# Recognizing a charged, loop-rich surface on a CN hydrolase domain

A surface crowded with charged side chains is already well served by water. A binder must compensate for the water it displaces by pairing charges accurately and fitting the nonpolar patches between them. The site considered here, on a CN hydrolase domain-containing protein from Acidobacteriota, poses this problem on a framework made largely of loops.

Target sequence: MNVYLSRWVCLGVEANLRRAVEESRQAVEAGATLVVFPEVFLTGYYRTLAPARARAAFARISEAHPGIVFAFGSFTEERRNRMTIWRGGGEVARYDKVHLFDPNDEPRIWEAGDRYAAVRTDGWSIGLLTCNDVRFPEQARALRLSARCDALLVVAWWPWRRDHVWRTLLRARAIENGLWVIGCCVAASEHPGERFAGAGNHVFDPHGEPVRTGDDRTYVLDPSRAGKVLVDPLESYRAIEEVQVFDAARVDATLLRKPVAARPSRPARIRRRVES

Starting minibinder, 93 residues long: MVEELRRAYQEAKSEEEYDRAVEELRKRKAAEIYEKLRREDPEQIEEFGKYHPGLSKEELASMLANMLFMRAVLPELDKIQKEKKAGKGGKFS

This is the structural model for those sequences.
């Protein structure tokens, strides 16, 4: 899979709409089959854009490149931070950000989504995440186990001060789930106080090794790099909900007693318990 | 602020014209909120800065002012879109 990740500089809405058209053309000319833009790339957090205008632009770009899959980052629609996936002039998938970021007051701006989403395209199953979602390992795990994803796509607006968290969490989601992880982050914004690392685009293979690129935009996801994952959650996941807590200030005298006599033991049968 | 947003919707001849009117409203109202925060409520800027270390007071005030604008207008923007889908009220061509 040939992936293009935009190194997006967020400007005013009208300039962003024009640049999305031109960058999409350039990405397709570079041989991309999946083109990705970051979280809220048309407006940032503080501007607005009529959803019909965003959708018209996405449809027009997608129709102009009918064989290409577009992840147009996210935009505000129906009070959700909504990611939409497009092909051939039509929306083929959507994901509403579930894990809103409280420090930016996101719950006062958006309503949280109520489900995770994945999209199947060109032999890939791609789980969808937005920004702060990557802090929640249960989302990636659910996508691996329930949707049988082989890749994750994460779109973000991640500040420069926490860039090390962004990179580390993307890599961890790849390693712990045996997944390709594709992270696309805004590179810059014209808004005061919004600063980015500028090199926030990452691809990790299922072993957590970075995919090299010469331009920080174009990535080749070669399935032969995956091989056999050493520890695969599909094979070894256990749903343990019980947590036993011991108090180190309290000694359980029954644990300190020695057995008085050994009794002949039979091999115990392994029981599978189904409770709840 | 909500009344100005609604008036901009009624007067606009296209969605593009509406979006531009909302952006002009944002520039003006965010500037008013910015100055009010700095003059009258520096404690709110300081509290916001606990989540955004290393930013100047000016940067924090600008971000906070724009966030407060968005909080105020987004519910009405959503309401307008629902009315448009229902074919109610003014509409763009």
């Amino acid at each position: 899979m040939n992936v293009y990740l935009s190194r997006w500089v967020c400007l005013g809405v009208e300039a962003n709409l024009r640049r999305a058209v031109e960058e999409s053309r350039q990405a397709v000319e570079a041989g991309a089959t999946l083109v990705v833009f970051p979280e809220v790339f048309l407006t940032g957090y503080y501007r607005t854009l009529a959803p019909a205008r965003a959708r018209a632009a996405f449809a027009r770009i997608s129709e102009a490149h009918p064989g290409i899959v577009f992840a147009f980052g996210s935009f505000t629609e129906e009070r959700r931070n909504r990611m939409t996936i497009w092909r051939g002039g039509g929306e083929v998938a959507r994901y509403d950000k579930v894990h809103l970021f409280d420090p930016n007051d996101e719950p006062r701006i958006w309503e949280a989504g109520d489900r995770y989403a994945a999209v199947r395209t060109d032999g890939w199953s791609i789980g969808l995440l937005t920004c702060n979602d990557v802090r929640f390992p249960e989302q990636a795990r659910a996508l691996r186990l329930s949707a049988r994803c082989d890749a994750l796509l994460v779109v973000a607006w991640w500040p420069w001060r926490r860039d090390h968290v962004w990179r580390t969490l993307l890599r961890a989601r790849a390693i712990e789930n045996g997944l390709w992880v594709i992270g696309c982050c805004v590179a810059a914004s014209e808004h005061p106080g919004e600063r980015f690392a500028g090199a926030g685009n990452h691809v990790f293979d299922p072993h957590g090794e970075p995919v090299r690129t010469g331009d920080d935009r174009t990535y080749v996801l070669d399935p032969s790099r995956a091989g056999k994952v050493l520890v695969d959650p599909l094979e070894s996941y256990r749903a343990i909900e019980e947590v036993q807590v011991f108090d180190a200030a309290r000694v359980d005298a029954t644990l300190l007693r020695k057995p008085v006599a050994a009794r002949p033991s039979r091999p115990a049968r392994i029981r599978r318990r189904v409770e709840s | 602020m909500v009344e100005e947003l609604r008036r901009a919707y009624q007067e606009a001849k296209s969605e593009e014209e509406y979006d531009r009117a909302v952006e002009e409203l944002r520039k003006r109202k965010a500037a008013e909120i910015y100055e009010k925060l700095r003059r009258e409520d520096p404690e709110q800027i300081e509290e916001f800065g606990k989540y955004h270390p290393g930013l100047s007071k000016e940067e924090l005030a600008s971000m906070l002012a724009n966030m407060l604008f968005m909080r105020a207008v987004l519910p009405e923007l959503d309401k307008i879109q629902k009315e448009k889908k229902a074919g109610k009220g003014g509409k763009f061509s």

Every structure and binding effect described here comes from computation, not measurement. Each variant is made from the best design so far, the incumbent, and compared with it. Residues belong to the binder unless assigned to the target.

## The salt bridges of helices 2 and 4

E23D+R26L greatly reduces predicted binding. Glu23 and Arg26, on helix 2, both lie against target Arg47. The shorter Asp23 keeps the glutamate's salt bridge but loses its packing, while Leu26 maintains contact and removes a like-charge pairing. Met67 and Met70 also lose contacts, so any relief of repulsion seems outweighed by a looser fit.

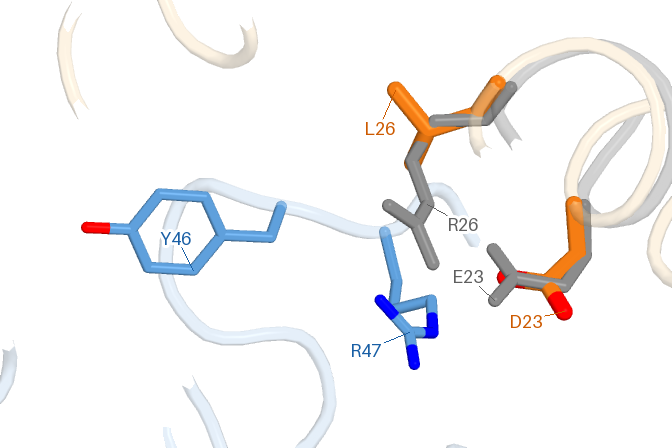
E23D+R26L beside target Tyr46 and Arg47, with old side chains gray, new ones orange and target residues blue. Here and below, any dashes link polar atoms that lie close in one sampled model; the text follows the consensus of the predictions, so the two can differ.

E16L+E59P is a far poorer predicted binder, with no reliable docking arrangement. In the incumbent, Glu16 rests on target Arg53, and Glu59 pairs with target Arg195. Both charges disappear, and proline, which lacks a backbone amide hydrogen, may also disturb helix 4.

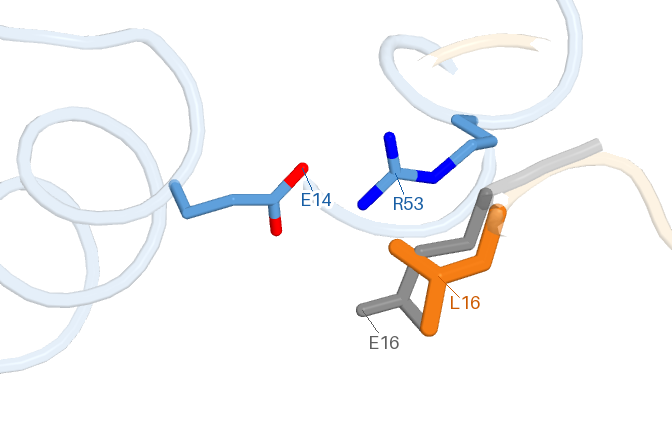
E16L with target Glu14 and Arg53.

## The faces of helices 3 and 4, and their neighbors

With M70L+Q81D, predicted binding is improved, and the variant becomes the incumbent. Met70, on helix 4, lies across target Tyr46, Arg47 and Thr48, whereas Leu70 meets target Ile109. Asp81 retains the glutamine's contact with target Pro51. A less flexible aliphatic side chain plausibly suits the isoleucine, although either mutation could supply the gain.

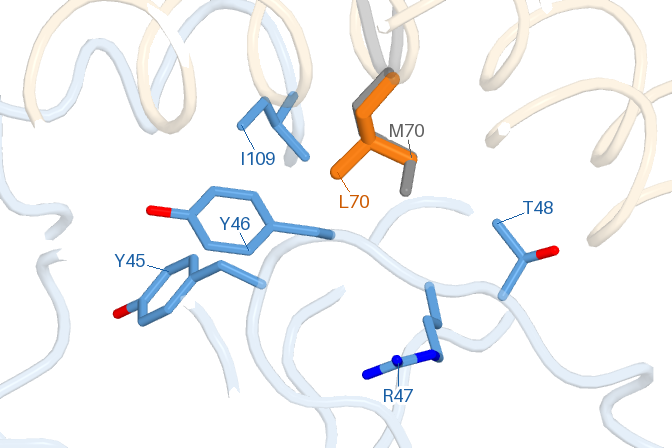
M70L among target Tyr45, Tyr46, Arg47, Thr48 and Ile109.

The predicted effect of E16A+Y51N is strongly negative. Ala16 scarcely reaches target Arg53. On helix 3, Asn51 still touches target Pro103, but the hydrogen bond from the Tyr51 backbone to target Arg162 is gone. The tyrosine ring may help position its own main chain.

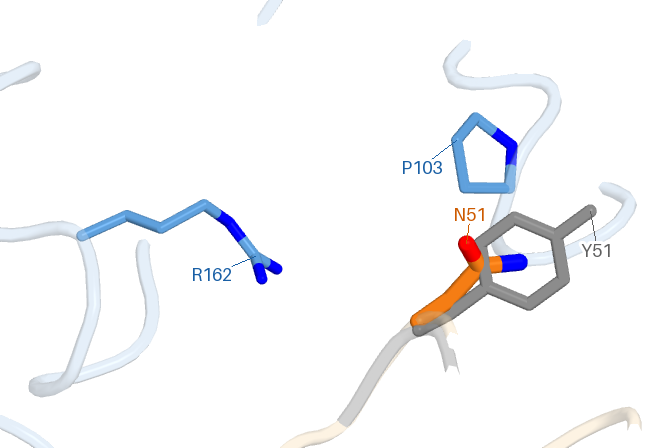
Y51N near target Pro103 and Arg162.

Predicted binding is weaker for F48L+M63I. Leu48 gives up the phenylalanine's glancing contact with target Pro103. Met63 spans target Tyr46 and Gly193, while Ile63 reaches only the tyrosine, and Pro53 loses its packing against target Arg161. Reduced side-chain reach may explain the decline.

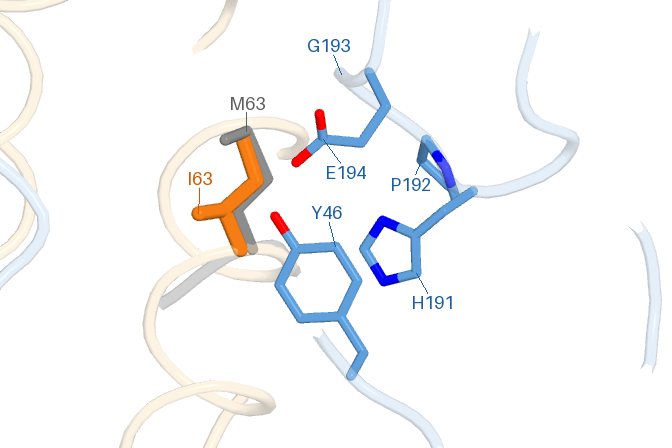
M63I with target Tyr46 and the loop from His191 to Glu194.

E23L+Y51W sharply reduces predicted binding, and no dependable complex emerges. Leucine cannot replace the salt bridge from Glu23 to target Arg47, and tryptophan puts a larger ring where Tyr51 meets target Pro103. Either change could be responsible.

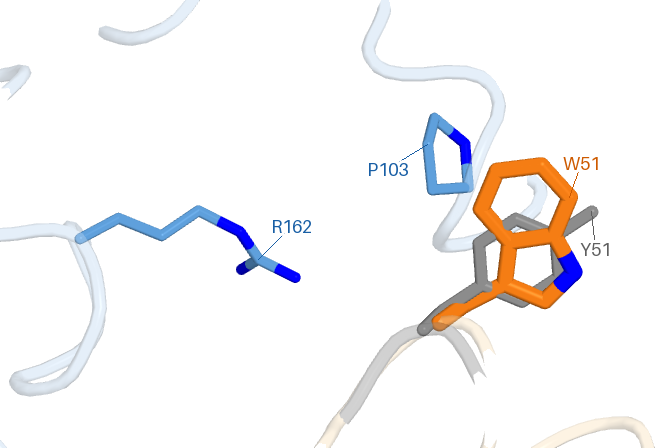
Y51W, overlaid on the incumbent's pose, near target Pro103 and Arg162.

E15D+M67I is a better predicted binder, and both mutations are carried forward. On helix 2, Asp15 keeps the contact with target Arg53 and adds target Ala50. Ile67 only grazes target Tyr46 and Asn104, against which Met67 packs. Farther along helix 4, Pro75 meets target Arg79 and Lys85 pairs with target Glu77, although Asn66 loses a hydrogen bond to target His191. The benefit may come from a small resettling of the whole interface.

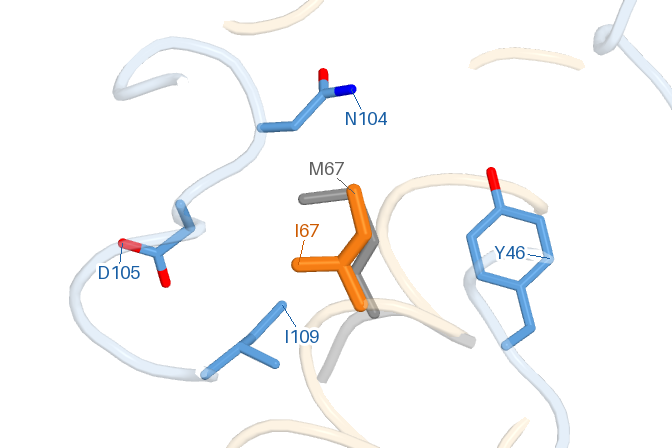
M67I among target Tyr46, Asn104, Asp105 and Ile109.

## Helix 2 and the turn after helix 3

For D19Y+H52Q, predicted binding is much weaker, and the binder cannot be placed with confidence. Asp19 normally nestles against target Leu49 and Ala50, hydrogen-bonds to the latter's backbone and pairs with target Arg53. A bulky, neutral tyrosine is unlikely to do all this. The hydrogen bond from His52 to target Asn104 is also at stake.

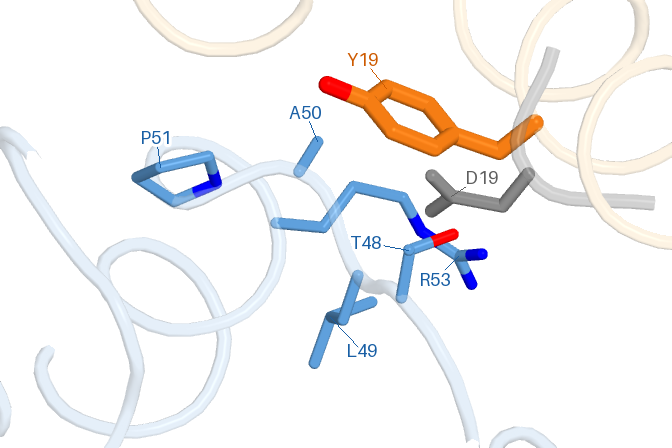
D19Y beside target Thr48, Leu49, Ala50, Pro51 and Arg53.

E16D+Y51W has a negative predicted effect. Asp16 gains a salt bridge with target Arg53 and escapes the like charge of target Glu14, both apparently helpful changes. Trp51, however, keeps contact with target Pro103 while losing the backbone hydrogen bond to target Arg162. Asn51 does the same, which suggests that tyrosine supports this geometry better than either replacement.

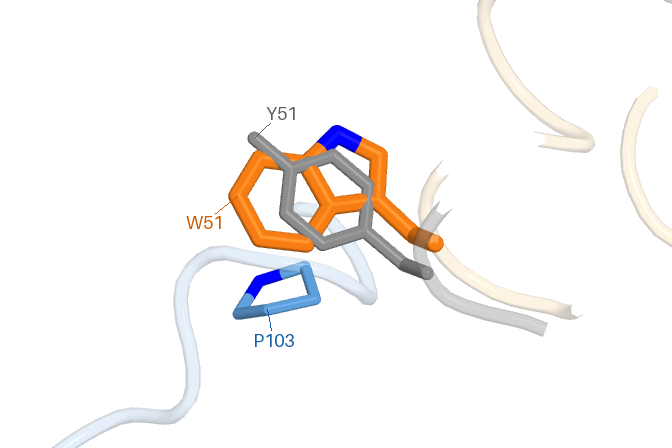
Y51W against target Pro103.

## The middle of helix 4

F48L+L70Y makes a much poorer predicted binder, whose bound position is uncertain. Phe48 has only marginal contacts, and the earlier variant containing Leu48 still docks. Suspicion therefore leans toward Tyr70, whose ring may not fit where leucine meets target Ile109, though its effect is not isolated.

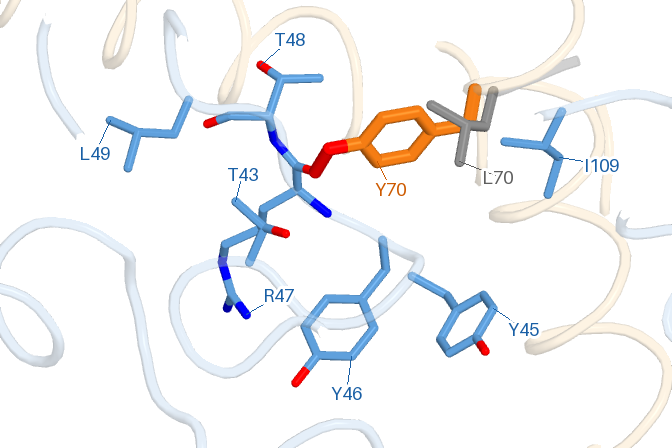
L70Y amid target Tyr45, Tyr46, Arg47, Thr48 and Ile109.

Predicted binding is also greatly reduced by E23R+L70V, which yields no trustworthy bound structure. Arg23 replaces the acidic partner of target Arg47 with a like charge, and valine may be too short to reach target Ile109. All the replacements of Glu23 accompany large losses, although each comes with a second mutation.

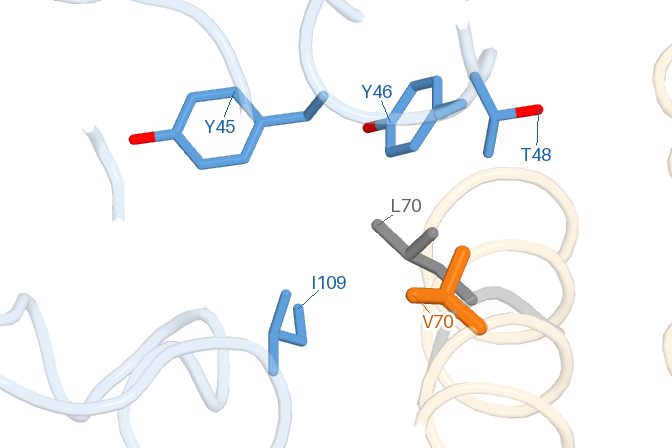
L70V, superimposed on the incumbent's pose, with target Tyr45, Tyr46, Thr48 and Ile109.

N66H+R71K has a strongly negative predicted effect. His66 keeps the asparagine's contact with target Tyr46 and adds target His191. Lys71, like arginine, pairs with target Asp105 and lies against target Arg108. These contacts do not explain the loss.

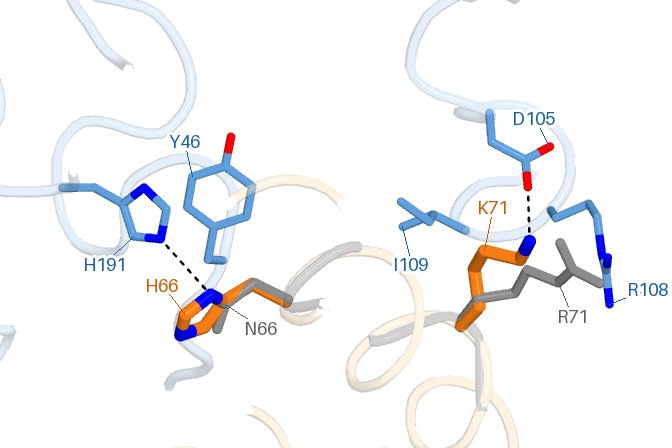
N66H+R71K with target Tyr46, Asp105, Arg108, Ile109 and His191.

## The later turns of helix 4 and the flanking contacts

With H52N+D78E, predicted binding is reduced. Asn52 hardly reaches target Asn104, to which histidine hydrogen-bonds. The binder's new Glu78 turns a packing contact with target Arg79 into a salt bridge as well, but approaches the like charge of target Glu111. Met63, Leu74 and Pro75 also lose contacts, so the added ion pair seems insufficient to cover the costs.

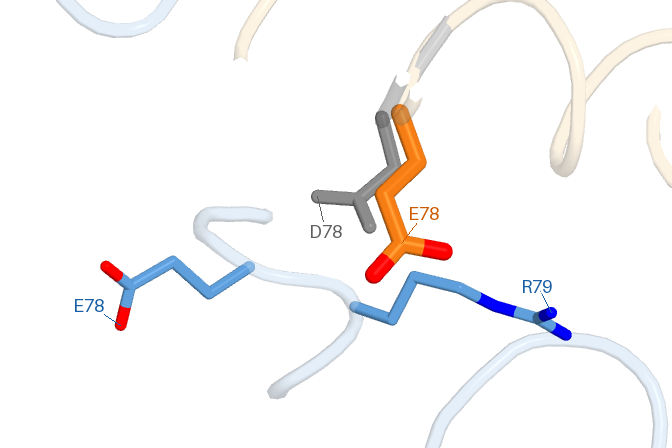
The binder's D78E beside target Glu78 and Arg79.

F69W+L74V gives stronger predicted binding and becomes the incumbent. Trp69 brushes target Tyr46, whereas Phe69 has no consistent partner. Val74 keeps the leucine's contact with target Ile109 but releases target Thr76, and Leu70 now reaches target Tyr45. A smaller residue at 74 may let the helix settle differently, but tryptophan could contribute too. The Lys85 salt bridge to target Glu77 disappears, suggesting that it is dispensable.

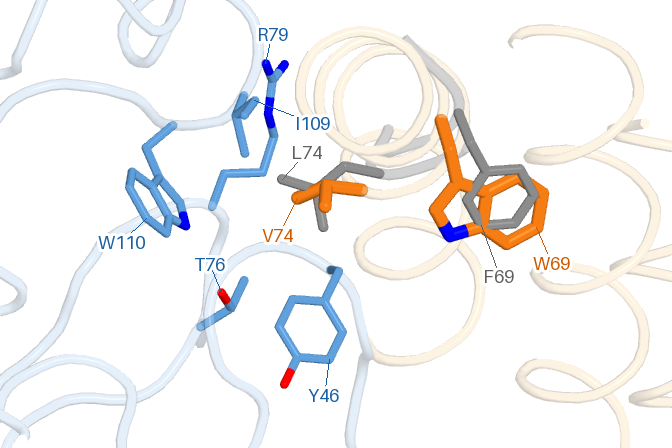
F69W+L74V with target Tyr46, Thr76, Arg79, Ile109 and Trp110.

D19Q+L77E is a poorer predicted binder. Gln19 stays against target Leu49 and hydrogen-bonds to the backbone of target Thr48, but forfeits the aspartate's links to target Ala50 and Arg53. Glu77 retains the leucine's contact with target Thr48 and adds a hydrogen bond. These bonds, even with a new salt bridge from Glu16 to target Arg53, apparently cannot replace the original arrangement.

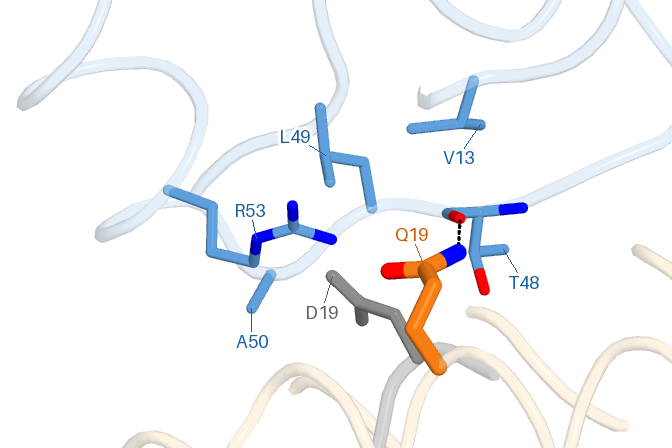
D19Q near target Thr48, Leu49, Ala50 and Arg53.

H52L+N66E leaves predicted binding far weaker, with no convincing placement of the binder. The leucine side chain cannot hydrogen-bond to target Asn104 as His52 does. Glutamate brings extra length and charge to the spot where Asn66 touches target Tyr46 and bonds to target His191, so both polar contacts may suffer.

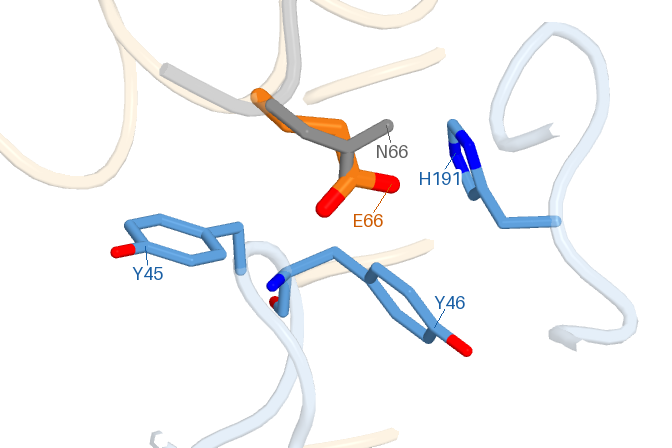
N66E, laid over the incumbent's pose, with target Tyr45, Tyr46 and His191.

The predicted effect of L55I+V74W is large and negative. In the loop, Ile55 only skims target Gly193, on which leucine rests. Trp74 keeps target Ile109 and adds target Arg79 and Arg108, including a hydrogen bond to the latter's backbone. Meanwhile Arg26, Ile67 and Leu70 lose their respective contacts with target Arg47, Asn104 and Tyr45. The large indole may gain local contacts at the expense of the wider fit.

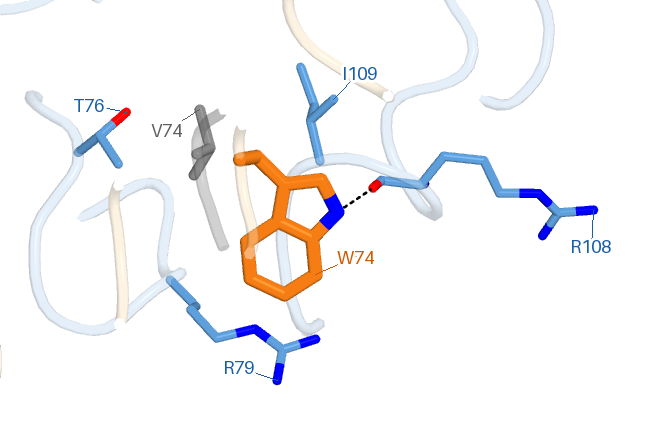
V74W among target Thr76, Arg79, Arg108 and Ile109.

## The assembled interface

The best design combines E15D+M67I+F69W+M70L+L74V+Q81D. It is a far better predicted binder than the starting design, and its interface is modelled with confidence.

Final sequence: MVEELRRAYQEAKSDEEYDRAVEELRKRKAAEIYEKLRREDPEQIEEFGKYHPGLSKEELASMLANILWLRAVVPELDKIDKEKKAGKGGKFS

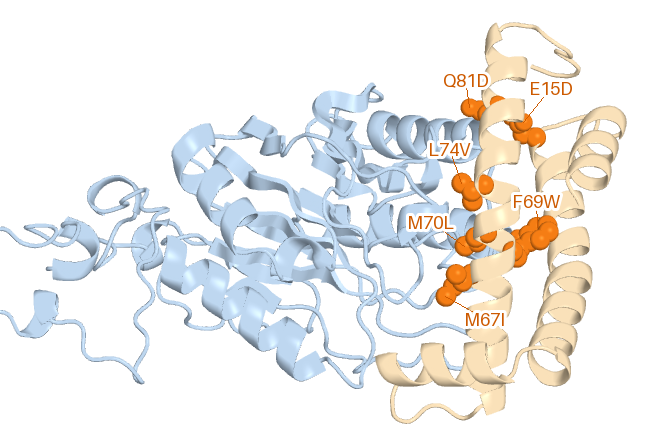
The final complex, with the target pale blue, the binder pale orange and side chains that differ from the start as orange spheres.

The predictions favor acidic side chains of the appropriate length opposite the target's arginines: Asp19 at target Arg53, Glu23 at target Arg47 and Glu59 at target Arg195. They also favor keeping Tyr51 against target Pro103, and His52, Asn66 and Arg71 as the respective polar partners of target Asn104, His191 and Asp105.

Along helix 4, the preferred packing is aliphatic and moderate in size, with Leu70 against target Tyr45, Tyr46 and Ile109, and Val74 sharing that isoleucine. Asp15, Ile67, Trp69 and Asp81 also accompany gains. Because the mutations come in pairs, each individual preference remains an inference.

The predictions argue against large aromatic residues at 19, 70 and 74, proline at 59, and removal of the charges at 19 and 23. They also discourage adding a salt bridge or hydrogen bond at the cost of contacts already in place.